# Substitutions in a minibinder against a GNAT family acetyltransferase

The target is a GNAT family acetyltransferase, or possibly one domain of it.

Target sequence: MIPFRSQPPAPRLPEGYRTETEPPQPGELNDLLMACGESRRDEQRLALVLERSAWQLCVRDQQGGLVGFVRATSDQALNANLWDLSAWPRDPQQAAVLAVLVHGALSRLRRELSGCSISVAAPPEALSALQQHGFMVDPGGIRAMGLVLATTEGNRPGEPNQASMEGLEPPTFRTGI

Starting binder, the first template: DRERDEVFRLYREAIAANRARHGPDSPEARQARDEASSVLDRYGFTGMRADAAIEKLRAILAR

Here is the predicted structure of the unmutated complex.
């Protein structure tokens, strides 16, 4: 028996939308995340992120476009983190996509890591779906905090300092890079 | 902000139209995807203006 708040009913997607567990191409993930407001990431690093994540869950629209994504990292014993939870902005189905991603991720974690502690850097549009599954903001007074480190590469002679590096942006907190 | 939303709307539309027109596994659909993603790279990394990105994405949509 599933306790209250452990797993709401599976949400519905519109016909033609589908979920899949195969990792997306790094470029198409980069495009989705940029649409969501993230800076574009180095594609080689993003490929490593996909390879090293424990798993991913994607949602694709009727035309096969990537419209939703989440990935998990885990010590495979006590903890899992959800990263890059996202759905295409302005999509009429954005809320349904996020609900499907959250439901699918938690269904998998309940099967594979019963009793694990789960954390997520939650985009605002996903709060409703996450809270329906029992996520709490700052449980027990513990605060999630983020910092994006500047690159450690020193300035070349005549170059601006790291705060003005041309053509590059540091990874955001939401990406885990 | 409004122009940025248009860039991403056209990105999706260009890819979807080429998949519908040529088939999802066609070389033409793959090329449209790659070119649209390249436009986003330049828009995000090189500071390409939104109006230039819109023009390029409309060209991809029209194939």
């Amino acid at each position: 028996m599933i306790p209250f708040r452990s797993q709401p009913p599976a949400p519905r997607l519109p016909e033609g939308y589908r979920t899949e567990t195969e990792p997306p191409q790094p470029g198409e993930l980069n495009d989705l995340l940029m649409a969501c407001g993230e800076s574009r990431r180095d594609e080689q690093r993003l490929a490593l992120v996909l390879e090293r994540s424990a798993w991913q869950l994607c949602v694709r629209d009727q035309q096969g476009g990537l419209v939703g994504f989440v990935r998990a990292t885990s010590d495979q014993a006590l903890n899992a983190n959800l990263w890059d939870l996202s759905a295409w902005p302005r999509d009429p189905q954005q809320a349904a996509v996020l609900a499907v991603l959250v439901h699918g991720a938690l269904s998998r974690l309940r099967r594979e890591l019963s009793g694990c502690s789960i954390s997520v850097a939650a985009p605002p549009e996903a709060l409703s779906a996450l809270q329906q599954h029992g996520f709490m903001v700052d449980p027990g007074g513990i605060r999630a905090m983020g910092l994006v480190l500047a690159t450690t590469e020193g300035n070349r002679p005549g170059e601006p300092n790291q705060a003005s590096m041309e053509g590059l942006e540091p990874p955001t907190f939401r990406t885990g890079i | 902000d409004r122009e940025r939303d248009e860039v991403f709307r056209l990105y999706r539309e260009a890819i979807a139209a080429n998949r519908a027109r040529h088939g999802p596994d066609s070389p033409e659909a793959r090329q449209a995807r790659d070119e649209a993603s390249s436009v986003l790279d330049r828009y995000g990394f090189t500071g390409m203006r939104a109006d230039a990105a819109i023009e390029k994405l409309r060209a991809i949509l029209a194939r």

Every complex described here is a computed model, and every binding outcome is a prediction drawn from such models, not a measurement.

## G to W at position 44

Problem: What happens when binder helix 2 takes G to W at position 44?

Solution: Predicted affinity is far lower, so the template stands. G44 only grazes target M34, and the mutant has no reliable placement on the target. There may be too little room here for an indole ring.

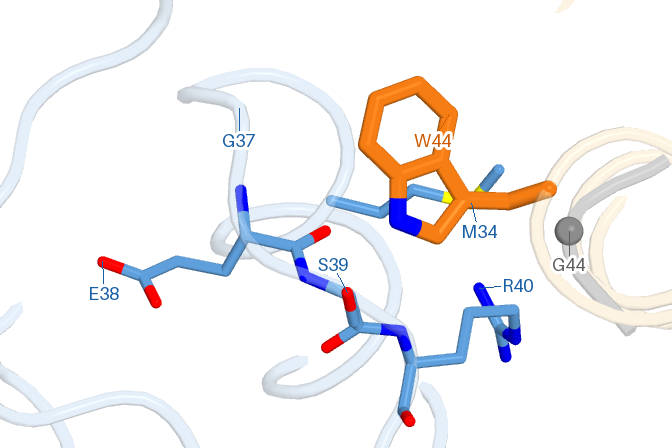
G to W at position 44, overlaid on the template's pose, with the old residue gray, the new one orange and target M34 and G37 to R40 blue. Each close-up shows one of several predicted models, with close polar atoms joined by dashes; the text follows the consensus of the predictions, so the two can differ.

## R to M at position 33, D to P at 41, F to P at 45

Problem: How does helix 2 respond to R to M at position 33, D to P at position 41 and F to P at position 45?

Solution: The mutant is predicted to bind worse and is dropped. In the template, R33 forms salt bridges with target E28 and D31, while D41 pairs with target R40 and F45 rests against it. The mutant's pose is uncertain. Lost charges or helix-breaking prolines could be responsible.

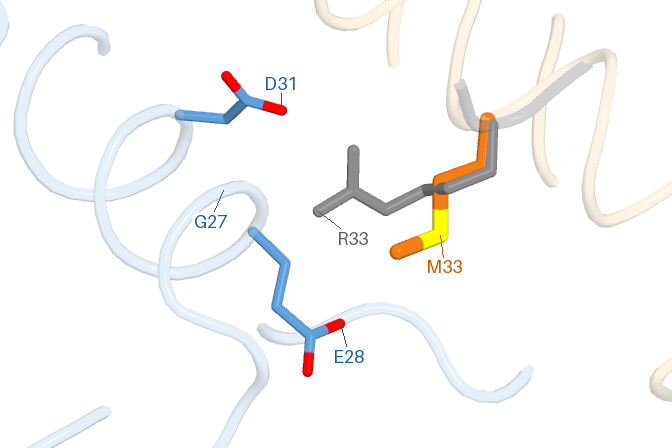
R to M at position 33, overlaid on the template's pose, near target G27, E28 and D31.

## A to T at position 16

Problem: What follows from A to T at position 16, in helix 1?

Solution: A predicted loss, so alanine stays. Both side chains lie against target Q63, leaving the contacts no help in explaining it. Threonine's branched side chain may suit the helix less well.

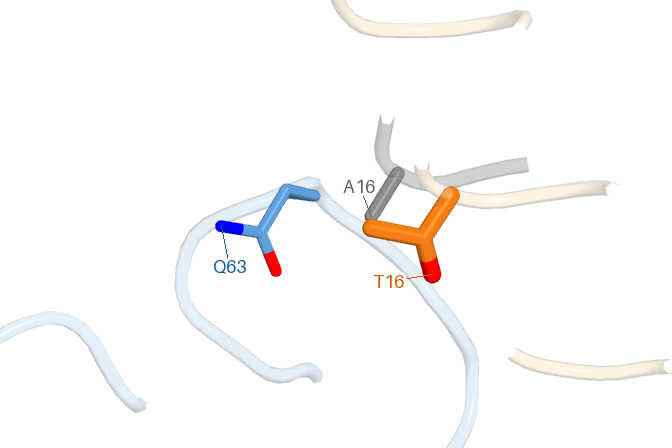
A to T at position 16, beside target Q63.

## F to L at position 8

Problem: How does helix 1 fare with F to L at position 8?

Solution: Predicted affinity is higher, and this mutant becomes the template. F8 touches target M34, A35 and W88, whereas L8 keeps A35 and W88. Binder F45 also leaves target R40. Lost contacts do not explain a gain, though a smaller hydrophobic side chain may fit more comfortably.

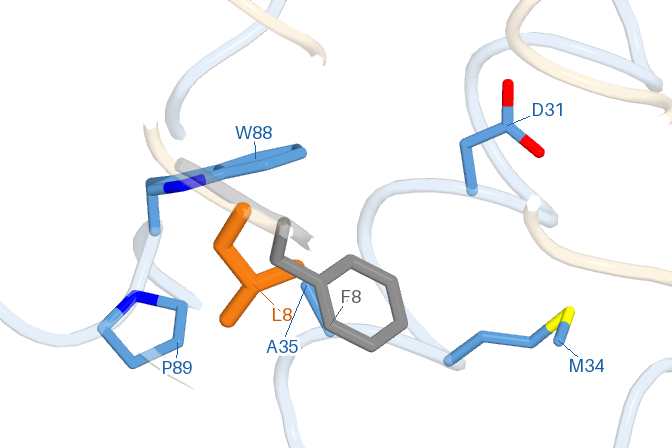
F to L at position 8, among target D31, M34, A35, W88 and P89.

## R to D at position 2, Y to I at 11, T to R at 46

Problem: What comes of combining R to D at position 2 and Y to I at position 11, in helix 1, with T to R at position 46, in a loop?

Solution: A predicted gain, and all three are carried forward. Positions 2 and 46 make no lasting target contact before or after. I11 keeps tyrosine's contact with target W88 but gives up its packing and hydrogen bond with D31.

Elsewhere, binder L8 shifts from target W88 to P89, S37 gains a backbone hydrogen bond with target R40, and L40 reaches target M34. The interface seems to resettle, and no single substitution can take the credit.

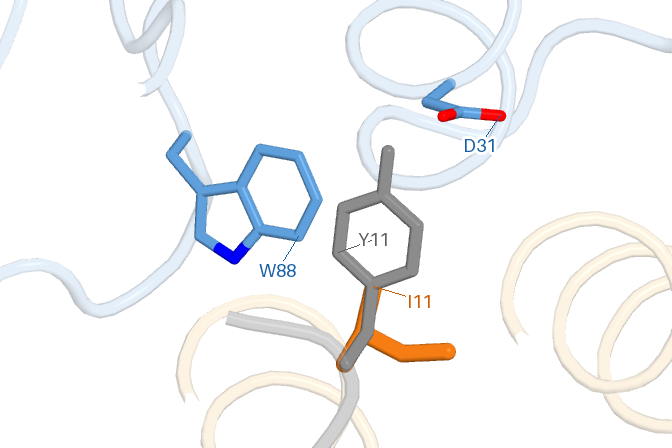
Y to I at position 11, with target D31 and W88.

## R to E at position 33, S to Q at 37, F to L at 45

Problem: Suppose helix 2 receives R to E at position 33, S to Q at position 37 and F to L at position 45. Which way does the prediction move?

Solution: Predicted affinity is far lower, and the template is kept. Its R33 pairs with target D31, S37 hydrogen-bonds to target D31 and R40, and F45 now covers target M34, G37, E38 and S39. The mutant finds no dependable pose. Repulsion from D31, crowding by glutamine or loss of the ring could each contribute.

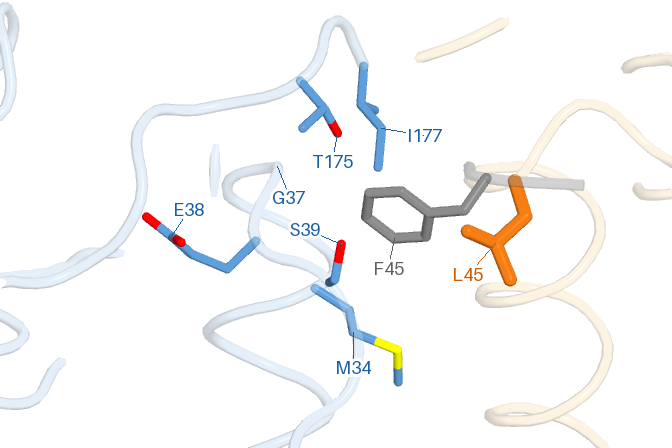
F to L at position 45, overlaid on the template's pose, near target M34, G37, E38 and S39.

## L to W at position 40

Problem: What does a larger hydrophobic side chain do in helix 2, with L to W at position 40?

Solution: This mutant is far inferior by the score and is discarded. L40 nestles against D31, M34 and A35 of a target helix. With tryptophan the complex cannot be modeled reliably, perhaps because the ring overfills that space.

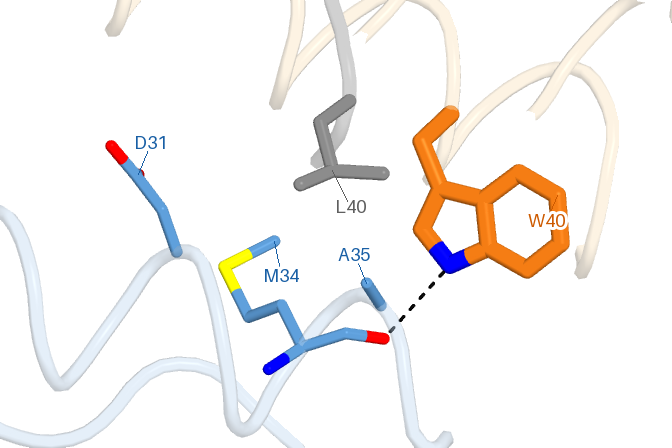
L to W at position 40, with target D31, M34 and A35.

## A to E at position 20

Problem: Does adding a charge to helix 1, with A to E at position 20, matter?

Solution: Predicted affinity is essentially unchanged, and alanine is retained. Neither residue holds a contact with the target, so the charge probably faces solvent.

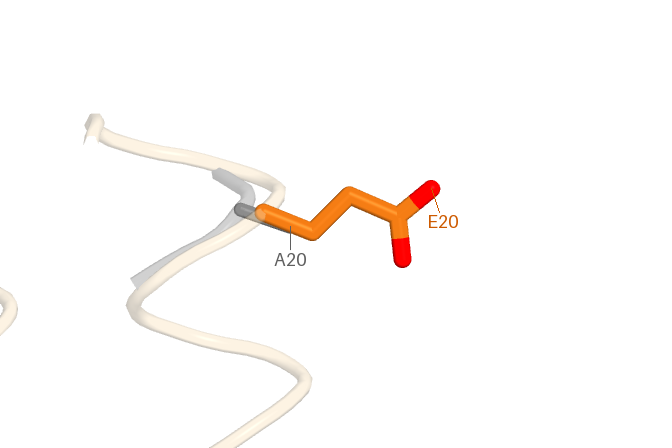
A to E at position 20, with no target residue near enough to draw.

## R to T at position 12

Problem: And what of removing a charge from helix 1, with R to T at position 12?

Solution: The predicted loss is large, so arginine remains. R12 forms salt bridges with target D61 and D91 and leans on W88, while the mutant has no trustworthy pose. Short, neutral threonine presumably cannot replace that reach and charge.

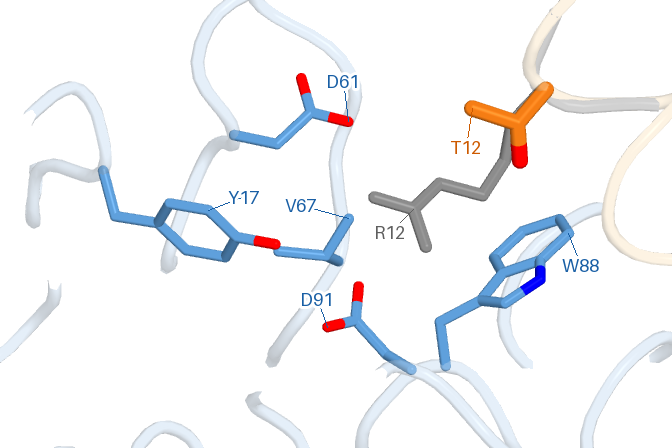
R to T at position 12, overlaid on the template's pose, near target D61, W88 and D91.

## D to E at position 5, L to D at 8, I to Y at 11

Problem: How does helix 1 do with D to E at position 5, L to D at position 8 and I to Y at position 11?

Solution: The mutant is predicted to bind far worse and is set aside. In the template, D5 pairs with target R90, L8 touches target A35 and P89, and I11 touches target W88. The new contacts cannot be assigned with confidence. A carboxylate in leucine's nonpolar site is a plausible cause, but it is not tested alone.

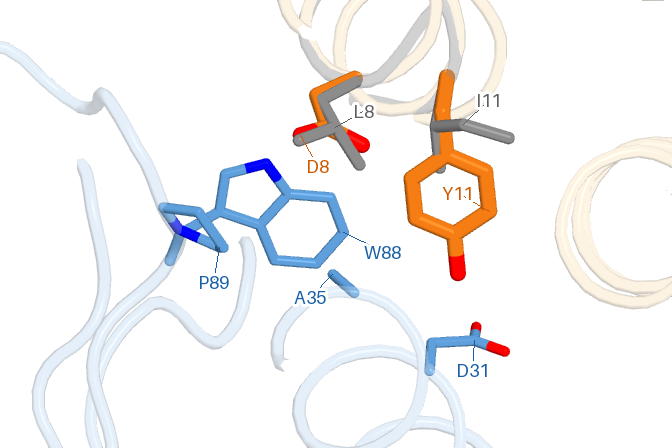
L to D at position 8 and I to Y at position 11, overlaid on the template's pose, near target D31, A35, W88 and P89.

## D to S at position 41

Problem: What is the effect of D to S at position 41, in helix 2?

Solution: A large predicted loss leaves the template as it is. D41 contacts target M34 and forms a salt bridge with R40, but serine merely brushes both. Binder F45 also loses target M34 and G37, suggesting that the charge pair steadies nearby packing.

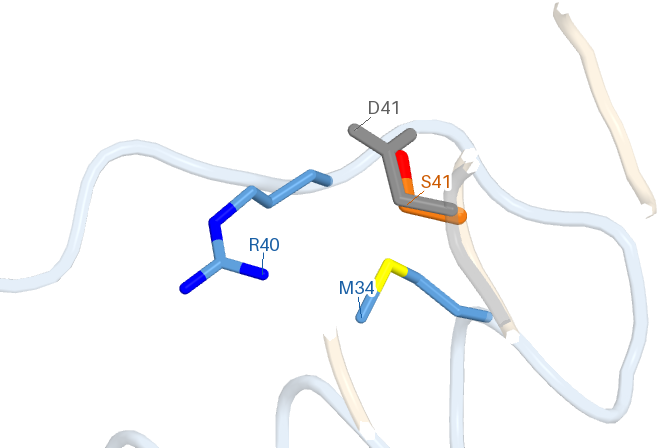
D to S at position 41, with target M34 and R40.

## D to A at position 5

Problem: What is the effect of D to A at position 5, in helix 1?

Solution: The mutant is predicted to bind better and becomes the template. Alanine gives up the salt bridge to target R90 yet still rests against it, and binder L8 gains a backbone hydrogen bond with target W88. A closer fit, or alanine's preference for helices, may outweigh the lost charge pair.

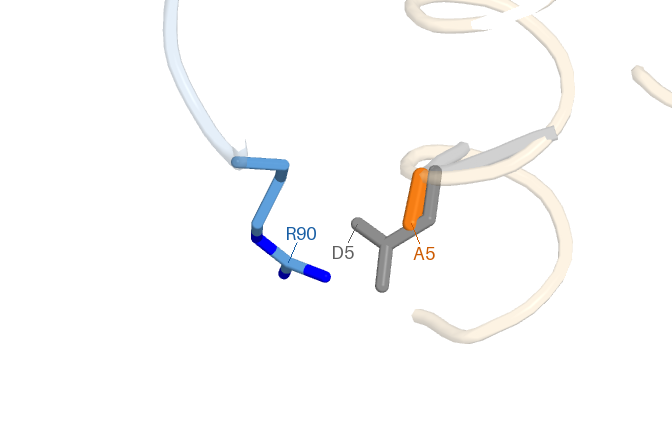
D to A at position 5, beside target R90.

## R to K at position 19

Problem: Does the kind of positive side chain matter in helix 1, given R to K at position 19?

Solution: The two are about level by the score, and arginine stays. R19 only skims target Q63 in this template, and lysine makes no persistent contact. Binder S37 loses its hydrogen bond to target R40 at no evident cost.

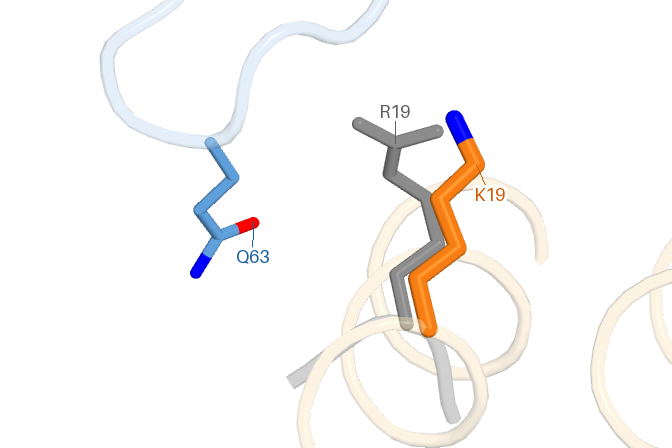
R to K at position 19, near target Q63.

## D to V at position 41

Problem: How does a nonpolar replacement in helix 2, D to V at position 41, compare with the template?

Solution: Predicted affinity is far lower, so aspartate is kept. Valine still touches target M34 but cannot pair with R40. Binder S37 also loses its hydrogen bond to that arginine, and F45 loses target S39. Taken with the serine mutant, this points to a need for the negative charge.

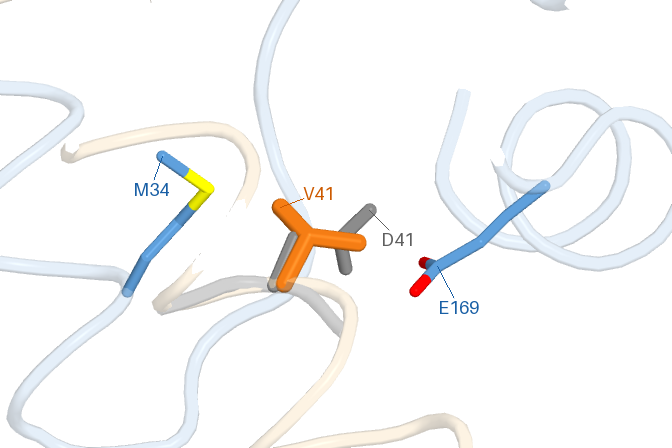
D to V at position 41, with the template overlaid on the mutant's pose, near target M34 and E169.

## L to N at position 8

Problem: What results from L to N at position 8, a helix 1 substitution that roughly preserves size?

Solution: The mutant is far inferior by the score and is not kept. L8 sits against target A35 and P89 and makes a backbone hydrogen bond with W88. Asparagine yields no convincing pose. As with the earlier aspartate, polarity seems ill suited to this patch.

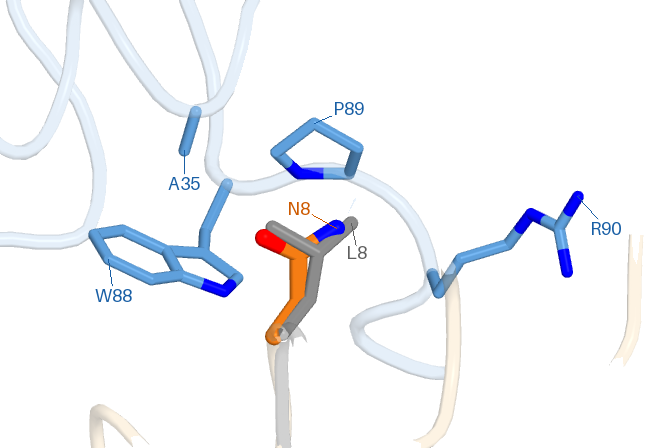
L to N at position 8, overlaid on the template's pose, near target A35, W88, P89 and R90.

## L to P at position 40

Problem: Where does L to P at position 40, in helix 2, leave the design?

Solution: With a large predicted loss, so leucine stays. L40 contacts target D31, M34 and A35, while the mutant's placement is unresolved. Proline probably distorts the helix as well as removing that packing.

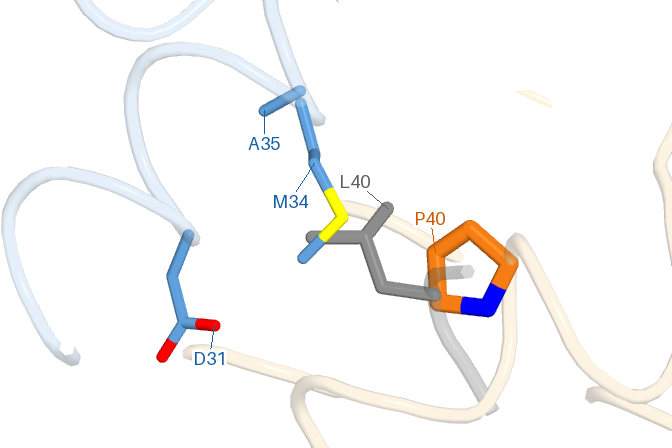
L to P at position 40, overlaid on the template's pose, near target D31, M34 and A35.

## The final design and what the target wants

The best design is predicted to bind far better than the start, and its modeled interface is a confident one. It carries R to D at position 2, D to A at 5, F to L at 8, Y to I at 11 and T to R at 46.

Final sequence: DDERAEVLRLIREAIAANRARHGPDSPEARQARDEASSVLDRYGFRGMRADAAIEKLRAILAR

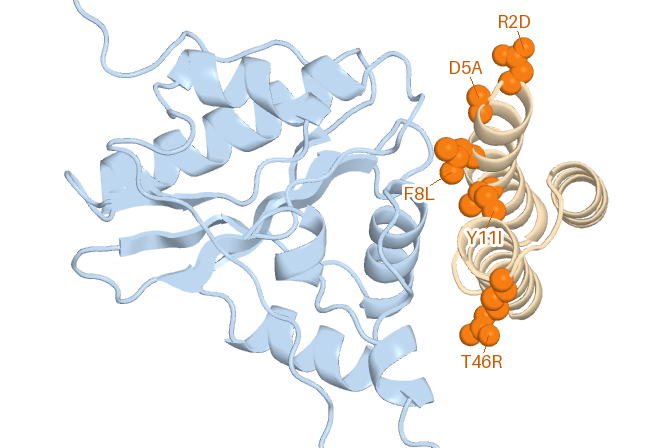
The final complex, with the target pale blue, the binder pale orange and side chains that differ from the start as orange spheres.

On binder helix 1, the predictions favor alanine at 5 against target R90, leucine at 8 against target A35 and P89, and arginine at 12 reaching target D61 and D91. Alanine is preferred to threonine at 16, beside target Q63. Isoleucine at 11 suits target W88, though it is never tested alone.

On helix 2, they favor leucine at 40 against target D31, M34 and A35, and aspartate at 41 opposite target R40. Binder S37 supplies hydrogen bonds and F45 aromatic packing, but both are changed only in combinations.

The predictions argue against polar residues at 8, tryptophan at 40 or 44, prolines in this part of helix 2, and removing the charge at 12 or 41.